# Reading the interface between a minibinder and a MaoC-like domain

The starting design is an 89-residue minibinder with four helices. Its first helix lies across two helices of the target and a neighbouring loop, while its third and fourth gather around a pair of target tyrosines and a nearby valine. The target is a MaoC-like domain-containing protein from a Chloroflexota bacterium.

Target sequence: MTSEMQRRQAGVWGCPPVFYLPGGWMGSTESRQAAGLRAPALSGGKHMALQPTFEAVKEGDQLPTVTLNCDSQRLVLWAAGSGDYYQIHYDKDFAQATGLPDRITHGALKHAVLGRMLHEWVGEKGRVQRVACQYRGMDMIDKDLIAKGIITAKRTENGQNLVDLEIWTEDPSGQKTTPGTATVALP

Starting design: MSDKEEFIYLVYEFLANFGGEEYDPESLEAIDRFEEAMDSKNEEEFVSKVKQVMYDSMVKRDYSEEEIEDFMERVDDPLRAYYREFLKE

Co-folded model of the target and the binder:
């Protein structure tokens, strides 16, 4: 299984290889502290739930999960927004010619779903500082992608209350397809 | 959260995580145009606007006319299905 996946060809259309690079090419290289870019506030949220706080959270706490069904409509729309038009995500014949059973989900989309999980959790007073992941497995089209996270450490750094997490996506069989780490700041 | 808000949020998360320290102006423009297409009055307007965004993007990325035509043929049904399922009122 693993060796067959590693023999898949890189993209033909000038896109970088999207499946696997040492250090998780699709992982975030920087925090959202970068100047000028801020995630839009999630609308429709009735924040009747408590804002998570550094004092209240502990190692081993699990985050609420986030699930996205990666159907063809969402993969096509993701191509439109992201500019990633590589054929393995929309052309079944092309995907099969490269050795895949069918189309697969974009690595960057899986990274974005992990980011969504973190942003929904940290709330208005929290901040996602870093998200990194590796594309260890494929997530097939028309399957649920399930994002999960667990707190691994708490620390104070430069006056910030930081929480480190293990994060990952699972396919419907429970396989961790996109393992990674994250750091957030909590009030 | 609506499907429009979810999609825009996911693309925005992508840009934030892969754009490094600077925005990609073309990606931000494409998101704005795509957001406008999500408010289309009918299916044909939606499909036409989304295809134009993708066309302009693929030309800038040096895709051939044959590659673009093939892509547009393959995405037509998914785009119409998305409109009918999530945008049509």

Every structure and outcome here is a computed prediction, unverified by experiment. Each new design is made from the best design so far and compared with it.

## The edges of the interface

The first design has tryptophan in place of Phe86, which rests against the target's Arg74 from helix 4. Which bin does it belong in: stronger binder, weaker binder or no change?

Weaker binder, by prediction. The variant has no reliable placement on the target, so its contacts cannot be read. The larger ring may not fit here.

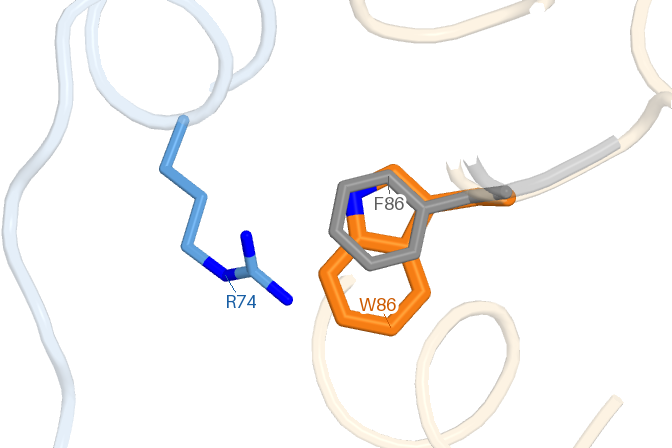
Tryptophan in place of Phe86, overlaid on the earlier pose by target Arg74, with the old side chain gray, the new one orange and the target blue. These views use one predicted model apiece and draw its polar contacts as dashes; only those that persist from model to model count as bonds in the text.

The next design has phenylalanine in place of Tyr9, glycine in place of Ala16 and lysine in place of Glu67. Tyr9 touches the target's Leu42, Arg116 and His119, Ala16 grazes its Arg32 and Leu37, and Glu67 has no lasting contact. How do these swaps alter the interaction?

The predicted interaction is diminished, and the binder's position becomes uncertain. Glycine could loosen helix 1, but no swap can be singled out.

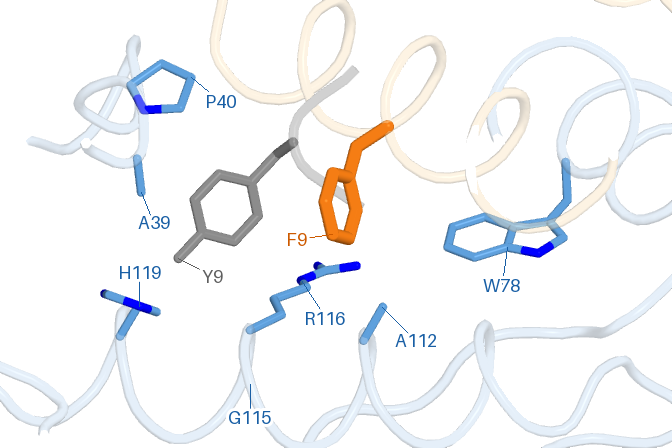
Phenylalanine in place of Tyr9, overlaid on the earlier pose near target Pro40, Arg116 and His119.

Now take isoleucine in place of Tyr9, serine in place of Tyr23 and valine in place of Phe71. The binder's Tyr23 lies against target Gly36 and Leu37, hydrogen bonding to the latter's backbone, and Phe71 meets target Tyr85 and Tyr90. Would you say affinity goes up or down?

Down, the prediction says, with no dependable pose. Three aromatic rings go at once, and any of them may be missed.

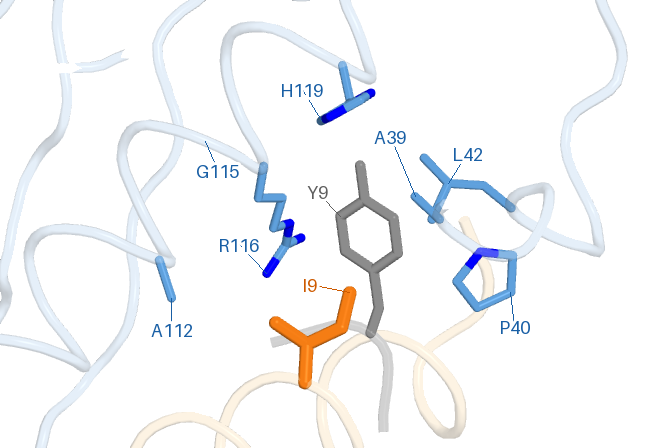
Isoleucine in place of Tyr9, overlaid on the earlier pose near target Leu42, Arg116 and His119.

At the end of helix 1, Phe18 touches the target's Trp25, Ala108 and His111. Suppose someone claims that tyrosine in place of Phe18 makes a better binder. Do you agree?

Disagree; the two are predicted to be about equal. Tyrosine keeps only the Ala108 contact, so the other two may contribute little. The starting design remains the best so far.

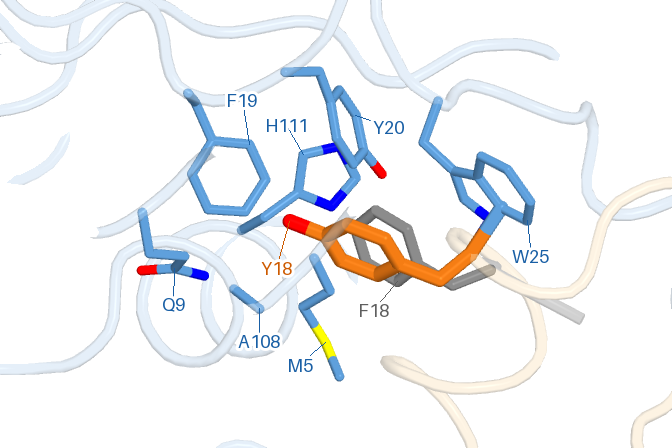
Tyrosine in place of Phe18, with target Trp25, Ala108 and His111.

## Helices 3 and 4, and the end of helix 1

Consider lysine in place of Arg61 together with glycine in place of Ala81. Arg61 touches target Gly83 and hydrogen bonds to its backbone, while Ala81 sits against target Gln73. Does the pair raise, lower or preserve binding?

It raises predicted binding, and both swaps are carried forward. Lys61 gives up the hydrogen bond but touches target Tyr85 as well as Gly83, and the new glycine only brushes Gln73. The binder's Phe34 gains a contact with target Gly81, and its Met38 with target Leu77. Slimmer side chains may let the binder settle closer, though the credit cannot be divided.

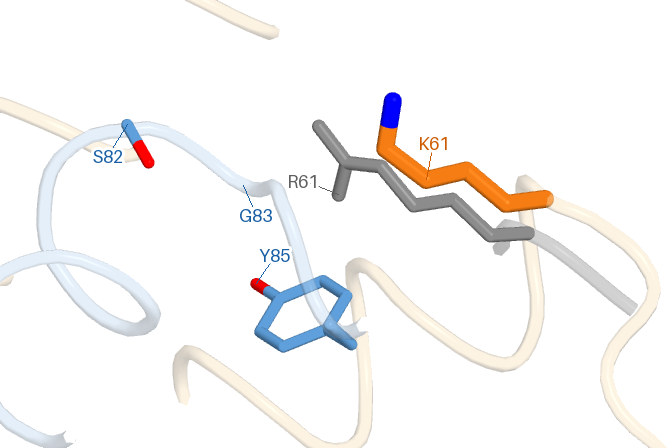
Lysine in place of Arg61, with target Ser82, Gly83 and Tyr85.

In this updated design, Phe18 rests on the target's Thr29 and His111. What verdict would you give asparagine in place of Phe18?

Unfavourable; modelled binding goes down. Asparagine hardly reaches Thr29 and loses His111. Since tyrosine was tolerated, the position seems to prefer a large ring to a small polar group.

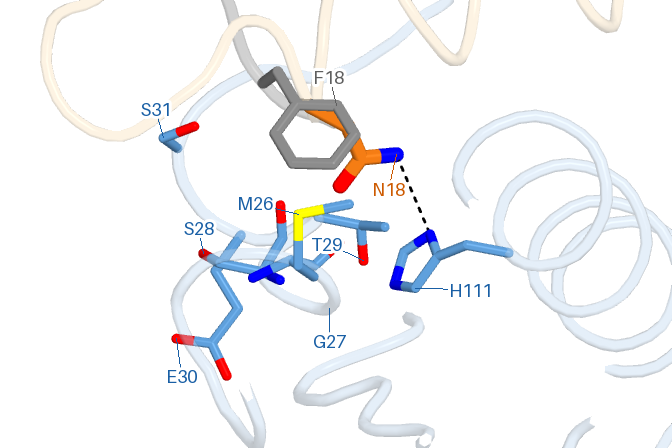
Asparagine in place of Phe18, with target Thr29, Ser31 and His111.

Another design puts valine in place of both Phe18 and Phe71, the ring that meets target Tyr85 and Tyr90. Stronger binder, weaker binder or no change?

A far weaker binder in the prediction, with no trustworthy placement. Valine is hydrophobic but short, and probably cannot cover what a ring covers. The loss could come from either site or both.

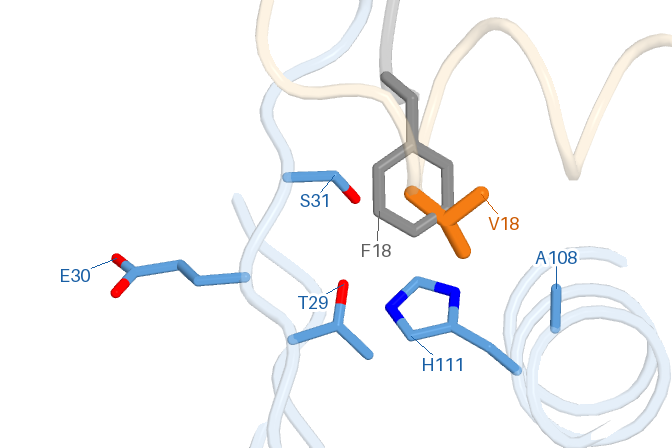
Valine in place of Phe18, with target Thr29, Ala108 and His111.

Within helix 4, try isoleucine in place of Phe71 and leucine in place of Val75, which touches target Val76. How does the interaction change?

It is greatly diminished in the computation, and no convincing pose emerges. Every design lacking Phe71 has fared worse, which suggests its ring suits the two target tyrosines. It is never swapped alone, however, and the bulkier leucine could also crowd this spot.

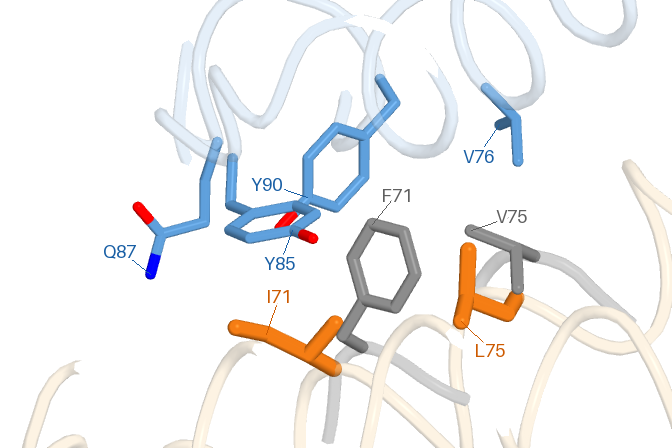
Isoleucine in place of Phe71 and leucine in place of Val75, with target Val76, Tyr85 and Tyr90.

Further along come serine in place of Pro78 and phenylalanine in place of Tyr82. The proline touches target Val76. The tyrosine lies against target Gln73 and Leu77, with a backbone hydrogen bond to Gln73. In your opinion, is affinity pushed up or down?

Down, as modelled. Ser78 keeps Val76 and hydrogen bonds to target Ser72, and the binder's Arg74 gains a salt bridge to target Asp93. Phe82 keeps the packing but not the hydrogen bond, while the binder's Val11, Asn17 and Met38 lose contacts with target Gly81, Ser31 and Leu77, respectively. The new polar bonds apparently do not repay those losses.

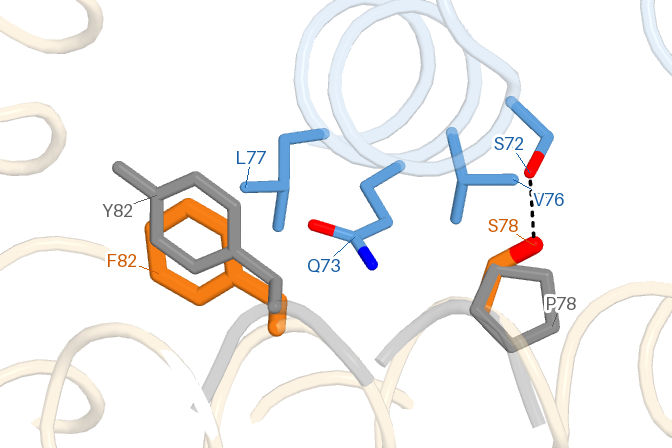
Serine in place of Pro78 and phenylalanine in place of Tyr82, with target Ser72, Gln73, Val76 and Leu77.

## Along helix 1

The binder's Phe7 now leans on target Arg74 and Leu77. The claim is that methionine in place of Phe7 beats the best design so far. Agree or disagree?

Agree; it is predicted to bind far better, and Met7 is carried forward. Methionine keeps both contacts and adds target Trp78, while the binder's Phe46 comes to touch Leu77. A flexible hydrophobic chain probably fits this surface more closely than a rigid ring does.

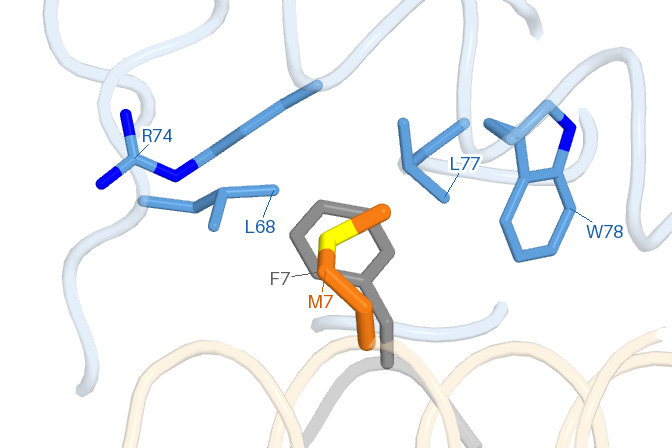
Methionine in place of Phe7, with target Arg74, Leu77 and Trp78.

Consider isoleucine in place of Tyr9, which now touches target Leu42 and Arg116, with glutamine in place of Leu28, which has no regular partner on the target. Is binding raised, lowered or preserved?

Preserved, by prediction, so neither swap is kept. Ile9 holds both contacts, and Gln28 reaches target Leu37 and Arg38, hydrogen bonding to the latter's backbone. The binder's Glu5, Ile8 and Asp32 also gain contacts, while its Tyr23 lets go of Leu37. Extra contacts along these target loops seem to buy little.

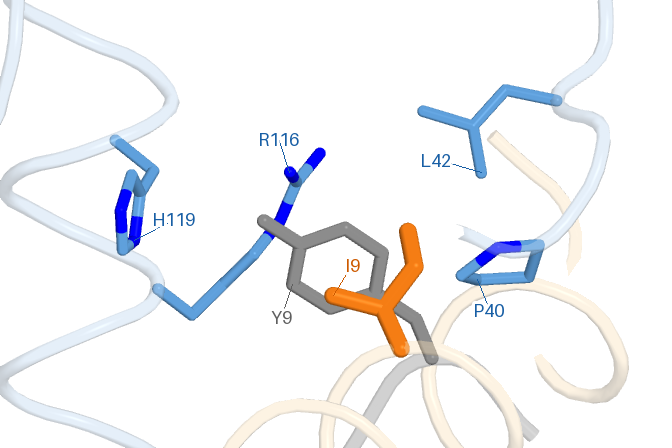
Isoleucine in place of Tyr9, with target Pro40, Leu42 and Arg116.

Isoleucine in place of Tyr9 comes next with aspartate in place of both Glu5 and Glu85. Glu5 touches target Leu42, and Glu85 hydrogen bonds to target Gln73. What is your verdict?

Neutral; computed binding is about flat, and the swaps are set aside. Asp5 loses steady contact, Asp85 keeps the hydrogen bond, and Ile9 touches target Pro40 and Leu42. Tyr23 again leaves target Leu37. Position 9 appears not to need a ring, so the earlier setback with Ile9 may have come from its companion swaps.

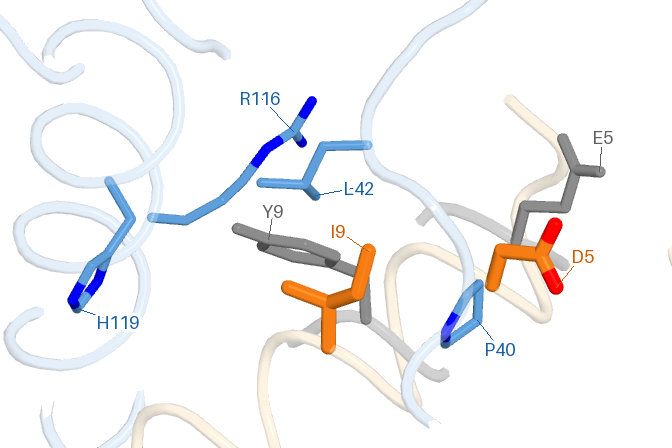
Isoleucine in place of Tyr9 and aspartate in place of Glu5, with target Pro40, Leu42 and Arg116.

Take leucine in place of Val11, which sits on target Trp78 and Gly81, and proline in place of Glu67, which has no stable target contact. Is this a stronger binder, a weaker one or unchanged?

Weaker, the model predicts. Leu11 adds target Ser82 and Pro67 finds no steady partner, but the binder's Leu10, Phe34 and Phe46 lose target Leu68, Gly81 and Leu77, respectively. Leucine may prop the surfaces apart, or proline may disturb helix 4.

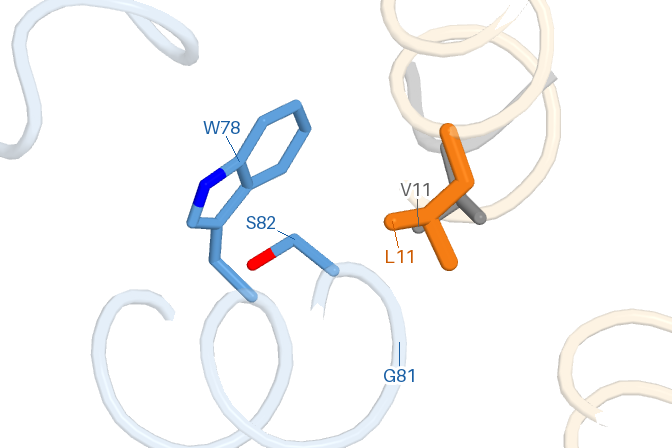
Leucine in place of Val11, with target Trp78, Gly81 and Ser82.

## Polar contacts on helices 4 and 1

Here the binder has tyrosine in place of Asp70, threonine in place of Val75 and aspartate in place of Pro78. Asp70 lies near the like-charged target Asp91, Val75 touches target Val76, and Pro78 now meets target Ser72 and Val76. How is the interaction altered?

The predicted interaction is enhanced, and all three swaps are carried forward. Tyr70 rests against Asp91 and hydrogen bonds to it, Thr75 adds target Tyr90, and Asp78 hydrogen bonds to Ser72 while touching target Gln73 and Val76. The binder shifts and sheds a few contacts, including its Glu85 bond to Gln73. Relief of charge repulsion is a plausible reason, though no swap is isolated. A bond to Ser72 is no guarantee, since the Ser78 design also made one.

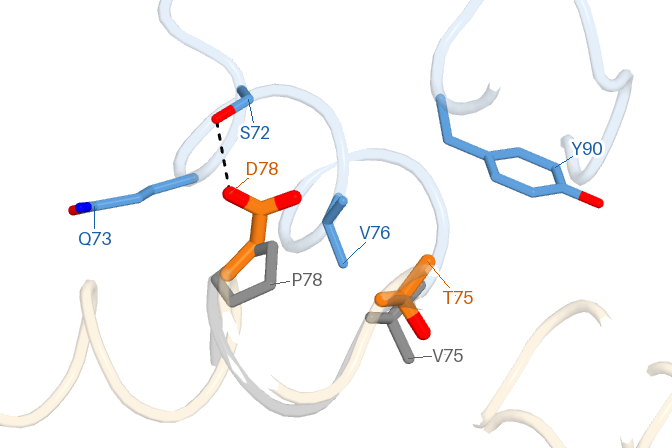
Aspartate in place of Pro78 and threonine in place of Val75, with target Ser72, Gln73, Val76 and Tyr90.

The binder's Glu5 now just skims target Ser43. Do you think aspartate in place of Glu5, on its own, moves affinity up or down?

Neither direction, the prediction suggests, and glutamate stays. The shorter side chain makes no lasting contact, but there was probably little to lose.

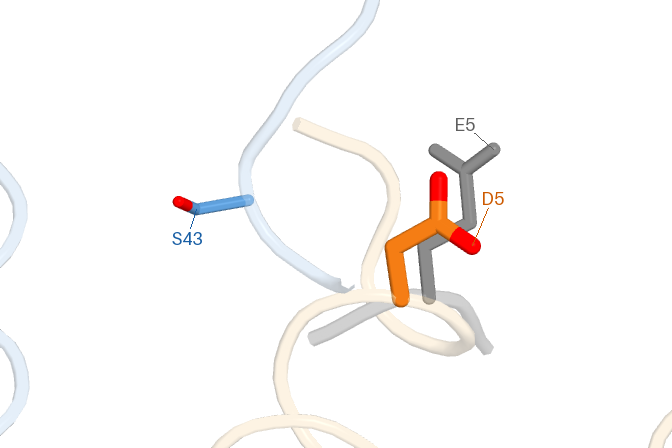
Aspartate in place of Glu5, with target Ser43.

## What the target wants

The best design overall carries Met7, Lys61, Tyr70, Thr75, Asp78 and Gly81. It is predicted to bind far better than the start, with a confidently modelled interface.

Final design: MSDKEEMIYLVYEFLANFGGEEYDPESLEAIDRFEEAMDSKNEEEFVSKVKQVMYDSMVKKDYSEEEIEYFMERTDDDLRGYYREFLKE

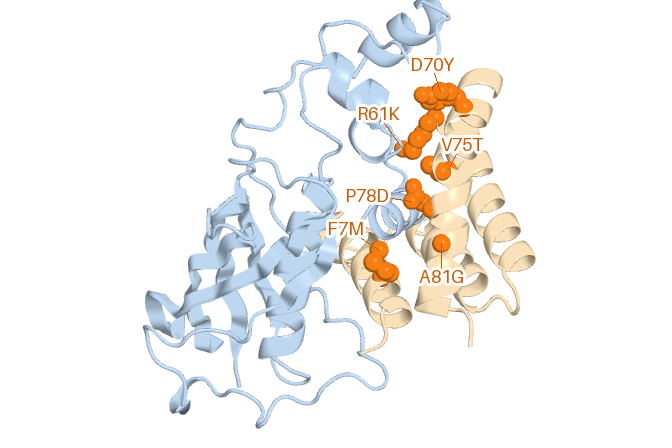
The whole final complex, with the target pale blue, the binder pale orange and side chains that differ from the start as orange spheres.

The predictions favor a closely fitted hydrophobic centre over target Leu77, Trp78 and Gly81, supplied by the binder's Met7, Leu10, Val11, Phe14, Phe34, Met38 and Phe46. Flexible methionine at position 7 is the clearest single gain. Around target Tyr85 and Tyr90, they favor keeping the ring of Phe71, with Lys61 nearby, a swap that helped in company with Gly81.

At the polar rim, the favored set is a neutral hydrogen-bond donor at binder position 70 facing target Asp91, threonine at 75, and aspartate at 78 facing target Ser72. Salt bridges from the binder's Asp3, Glu6 and Arg74 complete the modelled interface, though none of these residues is varied.

Binder positions 5 and 9 look tolerant of the similar acid and of isoleucine, respectively. Position 18 seems to prefer a ring, although it makes no steady contact in the final model. The predictions argue against tryptophan at 86 and, less certainly, against aliphatic residues at 71, extra bulk at 11 or 75, and an acid at 70.